Scientist: The target is a bacterial HIT domain-containing protein: MNDCPFCWIAAGHLSAHHVLQDEHTLAFLDIRPATPGHTLVIPRTHARDLWDITQERHGQVAAMVHRVAALLKAALAPEGLNVRHNTGRAAGQDVPHYHVHVVPRRTGDGLRPGWTPPPAPPQELEQVLARITQAR

The starting nanobody, numbered sequentially along its chain, is: QVQLQESGGGLVQAGGSLRLSCAASGSISSFDMMGWYRQAPGKEREFVAAIFKTGSTNYRDSVKGRFTISRDNAKNTVYLQMNSLKPEDTAVYYCAAGIVRGYRIETYWGQGTQVTVSS

Structure prediction before any mutation:
Amino acid sequence: MNDCPFCWIAAGHLSAHHVLQDEHTLAFLDIRPATPGHTLVIPRTHARDLWDITQERHGQVAAMVHRVAALLKAALAPEGLNVRHNTGRAAGQDVPHYHVHVVPRRTGDGLRPGWTPPPAPPQELEQVLARITQAR
Amino acid sequence: QVQLQESGGGLVQAGGSLRLSCAASGSISSFDMMGWYRQAPGKEREFVAAIFKTGSTNYRDSVKGRFTISRDNAKNTVYLQMNSLKPEDTAVYYCAAGIVRGYRIETYWGQGTQVTVSS
């Protein structure tokens, strides 16, 4: 048994505010919501992050994210949504169980919409692309 | 701070029974999980059984049907009833308690009690 709170929720050992579920995935409200309706979507089978999850289980989570988004649109009429996953501490991952945030958004909700850095020089982009291409 | 004290270990013949107890300091109503782990010499510590605040339980497959975990909130104690013991069950048994804070688990461990099952 892993000492993972999301595994415990998926197995019914911890309570949660369930939104949707199916055989492979679970969706429940975040206990520290960024906005009302902030939902987490997880695989039931433990995977630490995006690098650990299998392609098949990642696809199952993505399908549930789509269902959650439709339900949140119908229930809360948000003006937009953010869909986000964080892999690793540097990206802000706080629970080592793959999870996708679905965050309802409205004008004036007080959250920053993201970053808007300046364009990179084409030479910098070409150098990075060459490194990526070599790893293919 | 949380202190856990195991008791009830000992030497028993195969097929016999033992009941382990784990007494907790402080209120166990604050624990989200209490359970038992075991470690045989030269092996990694492995999960045995857990009981959760919700009342649900979980068992290692190899002990399912032979071991029963239970909780007495009035005594701040968790029990592991071990029946039909096998030599493979020989290990140091550790009590564990977990408190979920946000999405983190704080785990506390006892000192362990020896269980030896002879042929």
């Amino acid at each position: 048994m892993n000492d993972c709170p999301f595994c415990w929720i998926a197995a019914g050992h911890l309570s949660a505010h369930h939104v949707l579920q199916d055989e492979h995935t679970l969706a429940f409200l975040d206990i520290r919501p960024a906005t009302p309706g902030h939902t987490l979507v997880i695989p039931r089978t433990h995977a630490r992050d995006l690098w650990d999850i299998t392609q098949e289980r990642h696809g199952q989570v993505a399908a549930m994210v789509h269902r959650v988004a439709a339900l949140l649109k119908a229930a809360l009429a948000p003006e937009g949504l953010n869909v986000r996953h964080n892999t690793g501490r540097a990206a802000g991952q706080d629970v080592p169980h793959y999870h996708v945030h679905v965050v309802p958004r409205r004008t004036g909700d007080g959250l920053r919409p993201g970053w808007t850095p300046p364009p990179a020089p084409p030479q910098e982009l070409e150098q990075v692309l060459a490194r990526i291409t070599q790893a293919r | 701070q949380v202190q856990l004290q195991e008791s009830g270990g000992g030497l028993v013949q195969a097929g016999g029974s033992l009941r382990l107890s784990c007494a907790a300091s402080g209120s166990i109503s604050s624990f989200d999980m209490m359970g038992w782990y075991r470690q045989a010499p030269g092996k990694e510590r492995e999960f045995v059984a857990a009981i959760f605040k919700t009342g649900s339980t979980n068992y290692r497959d190899s002990v399912k049907g032979r071991f029963t975990i239970s909780r007495d909130n009035a005594k701040n104690t968790v029990y592991l009833q071990m029946n039909s013991l096998k030599p493979e069950d020989t290990a140091v048994y550790y009590c564990a308690a977990g408190i979920v804070r946000g999405y983190r688990i704080e785990t506390y461990w006892g000192q362990g009690t020896q269980v030896t099952v002879s042929s």

Colleague: The structures and binding effects we discuss are all predictions, not measurements.

Scientist: Suppose the nanobody carries F52→Y and Y103→F. Does it become a poorer binder?

Colleague: Yes, a far poorer one in the predictions. In the parent, F52 in CDR2 rests against target W8 and H13, while Y103 in CDR3 contacts target F6, I31, L40 and V95 and hydrogen-bonds to the I31 backbone. One change adds a hydroxyl and the other removes one. The mutant has no reliable pose, and the two effects can't be separated.

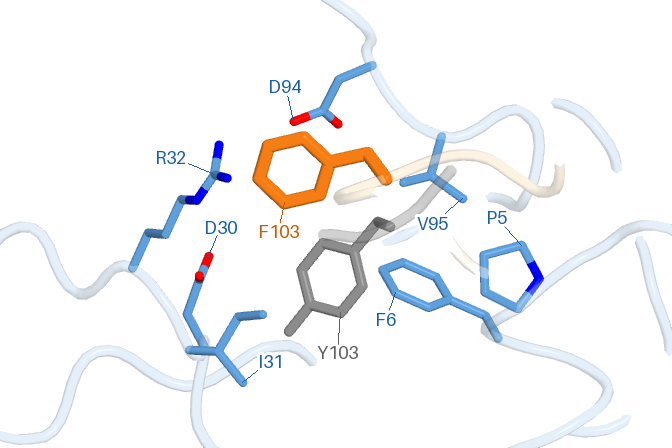
Y103→F, with the old side chain gray, the new one orange, and target residues including F6, I31 and V95 blue. The close-ups each come from a single predicted structure, whose polar contacts are dashed; only those that persist from model to model count as bonds in the text.

Scientist: Would swapping the parent for the mutant with N58→D and G102→N improve our hit?

Colleague: Yes, it's a predicted improvement, and this becomes the parent. In CDR3, glycine only grazes target I31, whereas N102 supplies a side chain that lies against target R32. In CDR2, D58 keeps a faint contact with target H13 and loses one with M1. The R32 contact may help, but either change could be responsible.

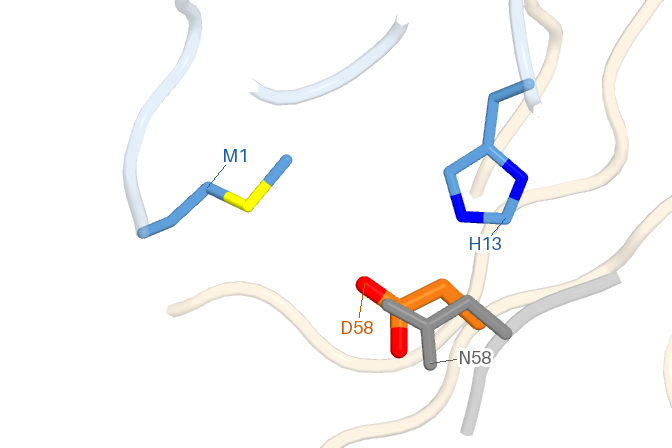
N58→D beside target M1 and H13.

Scientist: Is I105→W a neutral change as far as binding goes?

Colleague: No, it's modelled as detrimental. I105 in CDR3 fits against target D3, C4, P5 and W8. Tryptophan trades D3 and C4 for L14, and the pose shifts. New contacts form elsewhere, but binder V100 leaves target W8 and L14, and binder F47 leaves target M1. The larger ring seems to fit only by displacing the nanobody.

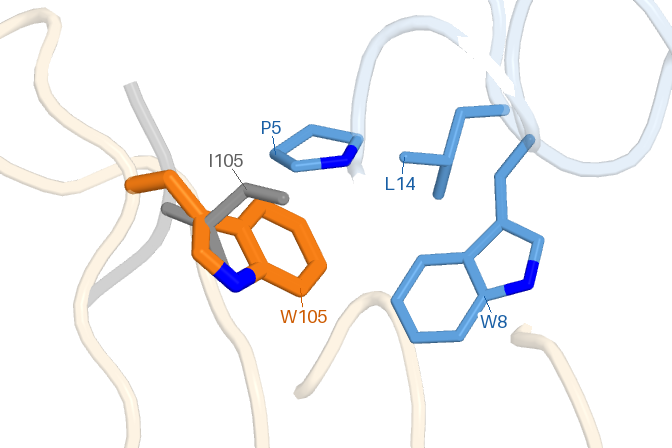
I105→W near target P5, W8 and L14, with the parent laid onto the new pose.

Scientist: After M33→I and S56→K, does binding go down?

Colleague: Yes, predicted binding drops sharply. Residue 33 in CDR1 still touches target W8. In CDR2, serine's hydrogen bond to target H13 gives way to a lysine that lies along G12 and H13 and bonds to the G12 backbone. Binder I105 also loses target C4. Neither change can be blamed individually.

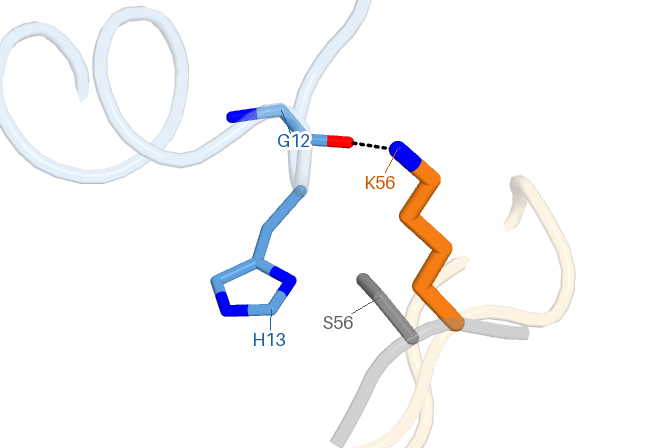
S56→K beside target G12 and H13.

Scientist: Is F52→T bad news for binding?

Colleague: Yes, binding is expected to suffer badly. Threonine is small and polar, and probably can't replace the broad face that phenylalanine offers target W8 and H13. No dependable pose emerges to show its own contacts.

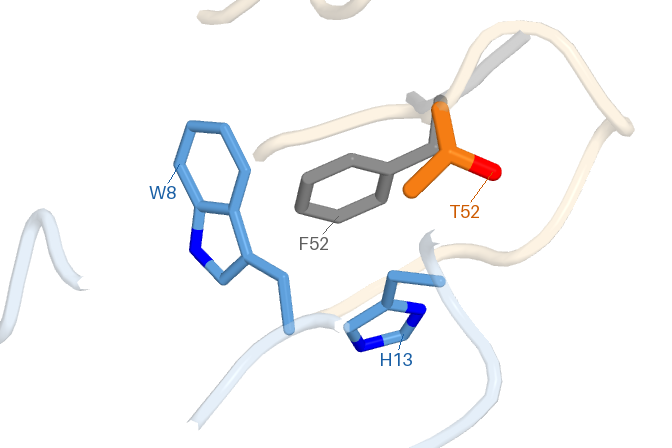
F52→T laid onto the parent's pose, near target W8 and H13.

Scientist: If M33→Y were made, would binding suffer?

Colleague: Yes, computed binding falls. Tyrosine touches target W8 just as methionine does, but binder I105 again loses target C4. Flexible methionine may fit beside W8 more easily than a rigid ring.

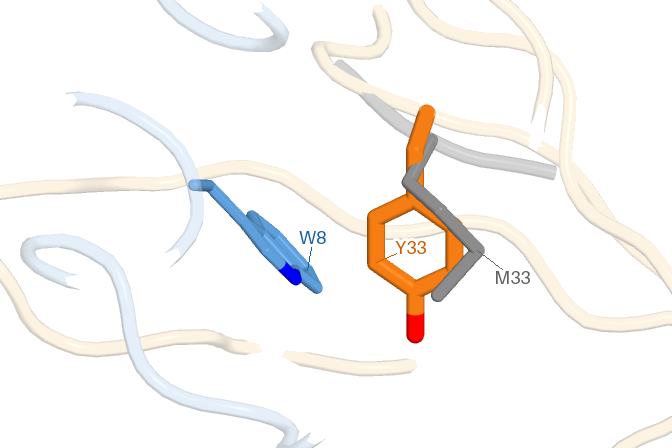
M33→Y beside target W8.

Scientist: Suppose F52→K is present. Is the nanobody a poorer binder?

Colleague: Yes, it's predicted to be much poorer, and it can't be placed with confidence. A flexible, charged chain replaces the ring against target W8 and H13, presumably sacrificing aromatic packing.

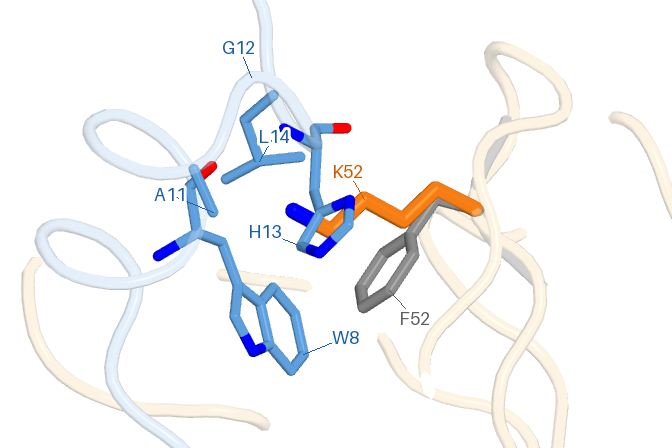
F52→K laid onto the parent's pose, near target W8, H13 and L14.

Scientist: Would trading the parent for the mutant with V100→W and N102→V be an improvement?

Colleague: No, it's a predicted setback. V100 in CDR3 contacts target W8 and L14, while tryptophan meets P5, F6, I9 and L14 in a shifted pose. Binder residue 102 still touches target R32, but binder Y103 loses target F6 and I31, including the backbone hydrogen bond. The tryptophan may crowd out Y103, though V102 could contribute too.

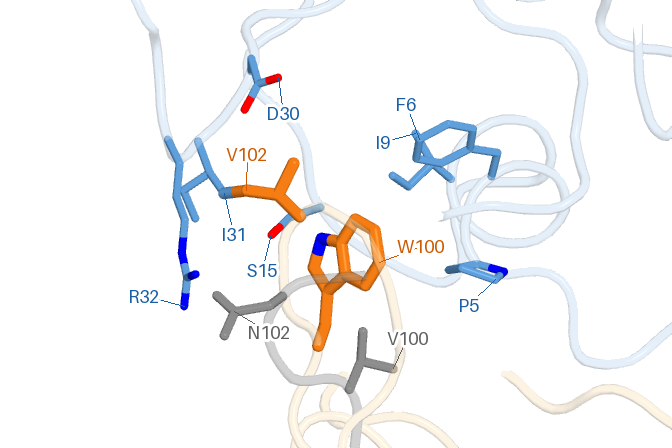
V100→W and N102→V near target P5, F6, I9 and R32.

Scientist: Are Y103→I and I105→L together neutral for binding?

Colleague: No, they're modelled as highly detrimental. Of tyrosine's target partners, isoleucine keeps F6 and V95 but loses F28, I31, L40 and the hydrogen bond. Leucine at 105 keeps target D3 and W8 but loses C4 and P5. Both replacements are hydrophobic, which suggests that reach and shape matter as well.

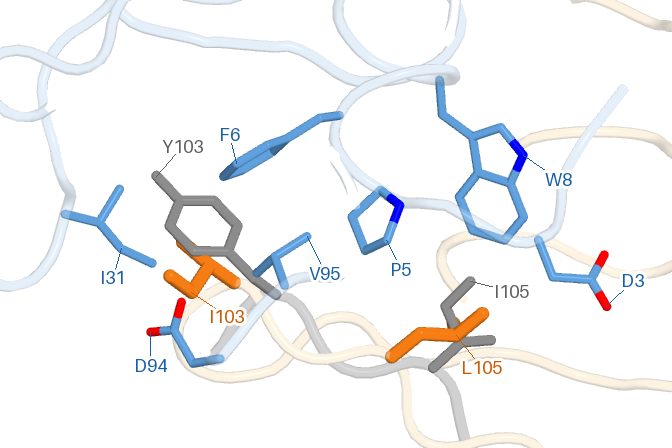
Y103→I and I105→L near target D3, F6, W8 and V95.

Scientist: With D32→V and M33→W, does binding go down?

Colleague: Yes, the predicted fall is steep. These CDR1 positions contact target L14 and W8, respectively, in the parent. The mutant removes a charge and adds bulk, but without a trustworthy pose, contacts can't tell us which matters.

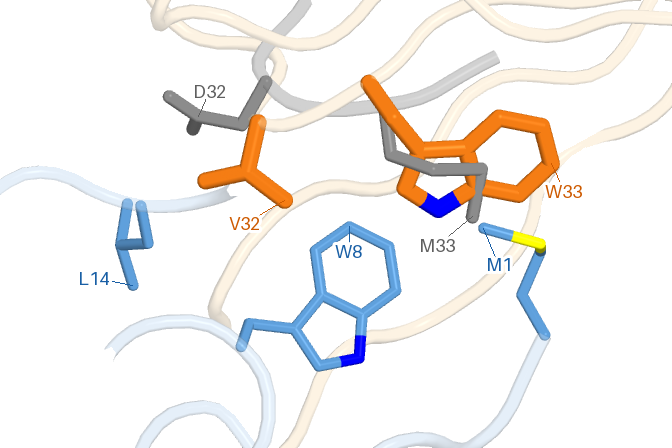
D32→V and M33→W near target M1, W8 and L14.

Scientist: Is F52→H with T54→D bad news for binding?

Colleague: Yes, computed binding suffers greatly, and the pose is uncertain. A smaller, more polar ring replaces the one against target W8 and H13. Aspartate adds a charge in CDR2, where the parent's threonine only skims target G12 and H13. This pair alone can't separate the effects.

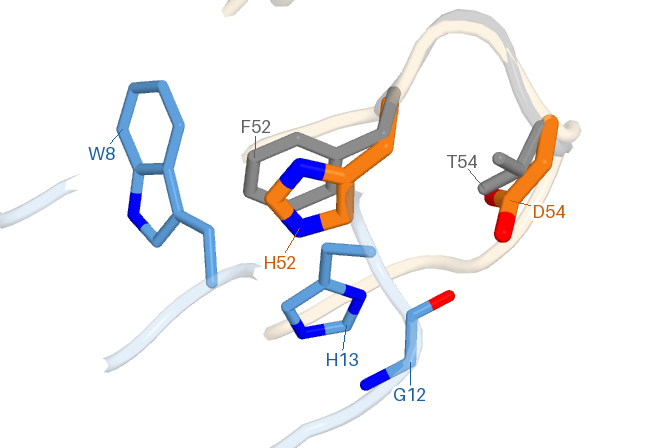
F52→H and T54→D laid onto the parent's pose, near target W8, G12 and H13.

Scientist: If D58→Y were made, would binding suffer?

Colleague: Yes, it's expected to weaken. Aspartate just brushes target H13, while tyrosine settles against target M1, and binder N102 gains a hydrogen bond to target R32. Those added contacts don't explain the decline.

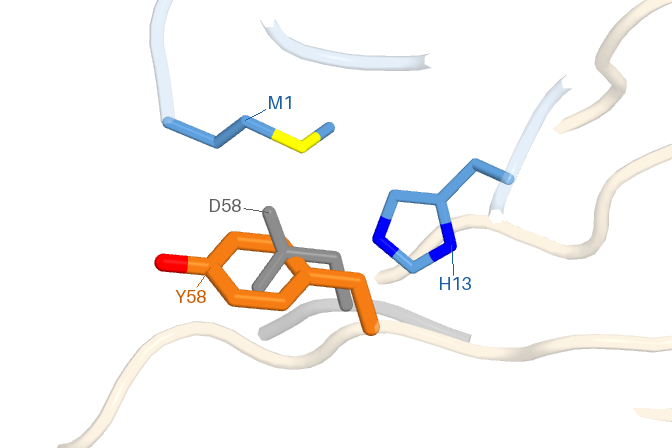
D58→Y beside target M1 and H13.

Scientist: Suppose F52→H comes alone. Is that a poorer binder?

Colleague: Yes, far poorer by prediction, again with no reliable pose. So this change is damaging even without T54→D. Aromatic character alone seems insufficient against target W8 and H13, which apparently prefer phenylalanine's nonpolar ring.

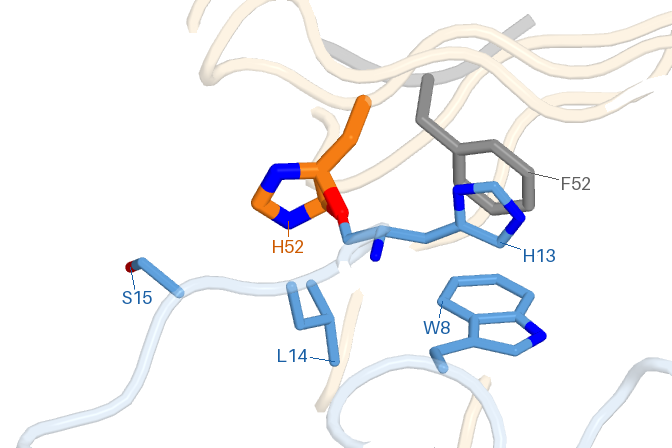
F52→H near target W8, H13, L14 and S15.

Scientist: Would replacing the parent with the T54→V mutant improve our hit?

Colleague: Yes, predicted binding improves, and this is now the parent. Valine has a methyl in place of threonine's hydroxyl, and glancing contacts with target G12 and H13 become packing against H13. A nonpolar group of similar size probably sits better on that ring.

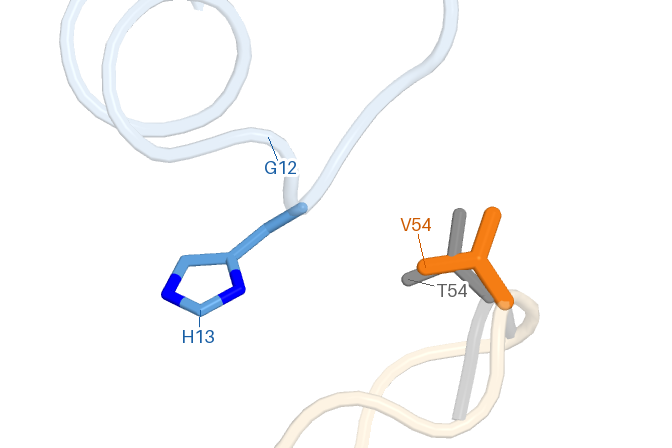
T54→V beside target G12 and H13.

Scientist: Is V100→I neutral for binding?

Colleague: No, it's computed to be detrimental. Isoleucine keeps target W8 and L14 and adds P5. Despite other gains, binder D32, F47 and V54 lose target L14, M1 and H13, respectively. Even a little extra bulk here may disturb the wider fit.

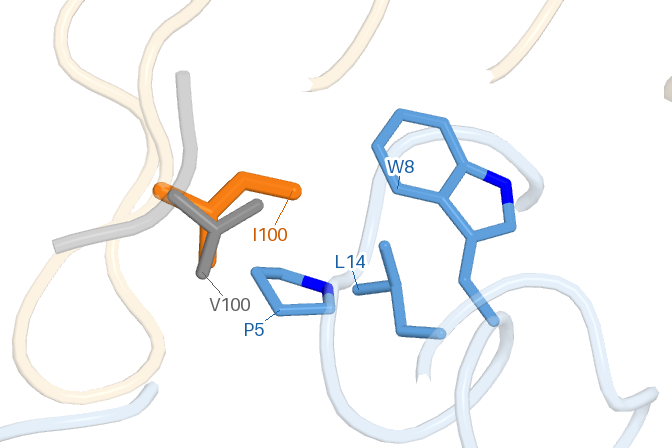
V100→I near target P5, W8 and L14.

Scientist: After D32→N, does binding go down?

Colleague: No, predicted binding stays about level, and the parent keeps D32. Both side chains rest against target L14, suggesting that this contact doesn't need the negative charge.

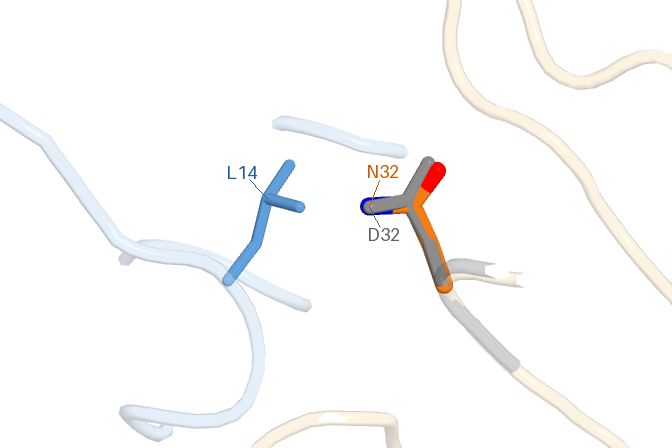
D32→N beside target L14.

Scientist: Are V54→S and S56→K bad news for binding?

Colleague: Yes, modelled binding suffers. Serine at 54 only grazes target G12 and H13, giving up valine's packing on H13. Lysine at 56 touches target H13 but hydrogen-bonds to the G12 backbone instead. Both changes alter how CDR2 holds that histidine, so either could be costly.

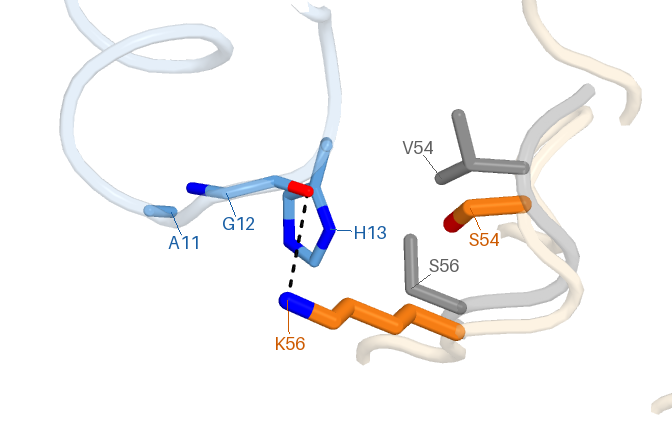
V54→S and S56→K near target A11, G12 and H13.

Scientist: If G98→S were made, would binding suffer?

Colleague: No, it's predicted to improve, and the change is kept. Glycine in CDR3 has no consistent target contact, and serine only brushes target W8. That hardly explains the gain, though replacing flexible glycine might steady the loop.

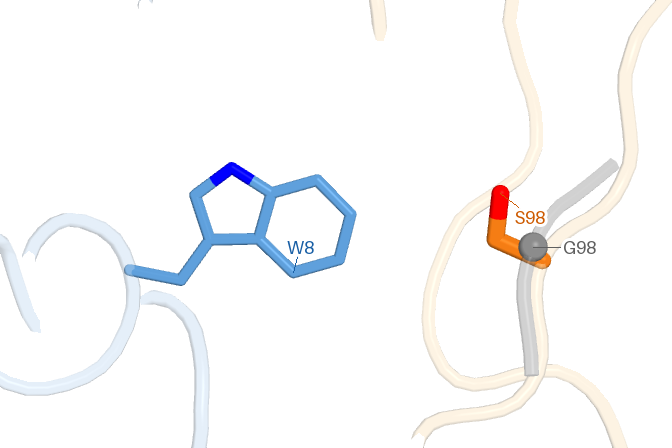
G98→S beside target W8.

Scientist: Which design comes out best overall?

Colleague: The one carrying T54→V, N58→D, G98→S and G102→N. It's predicted to bind far better than the starting nanobody, with a confidently modelled interface. Its sequence is: QVQLQESGGGLVQAGGSLRLSCAASGSISSFDMMGWYRQAPGKEREFVAAIFKVGSTDYRDSVKGRFTISRDNAKNTVYLQMNSLKPEDTAVYYCAASIVRNYRIETYWGQGTQVTVSS

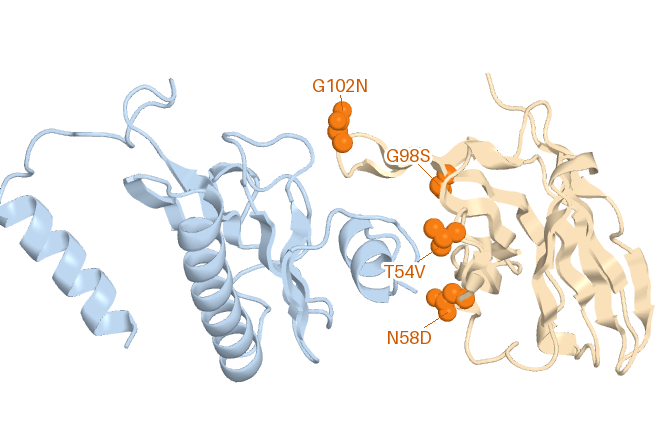
The whole final complex, with the target pale blue, the binder pale orange, and side chains that differ from the start as orange spheres.

Scientist: So what does this target want from a binder?

Colleague: The predictions favor closely fitted nonpolar side chains around target W8: phenylalanine at binder position 52, methionine at 33, valine at 100 and isoleucine at 105. They favor tyrosine at 103, which in the final model reaches target F6, F28, I31, L40 and V95 and hydrogen-bonds to the L29 and I31 backbones.

At target H13, the preferred partners are a small nonpolar V54 and a hydrogen-bonding S56. Binder F47, A50, F52 and D58 gather around target M1, and framework Y37 hydrogen-bonds to target D3, though 37, 47 and 50 are never varied. Serine is favored at binder position 98, D58 and N102 are supported as a pair, and 32 accepts aspartate or asparagine.

The predictions argue against polar or charged replacements for F52, larger side chains at 100 and 105, and tyrosine at 33 or 58. Lysine at 56 and replacements for Y103 also look unfavorable, although they appear only alongside other changes. Throughout, weigh any new contact against those it displaces.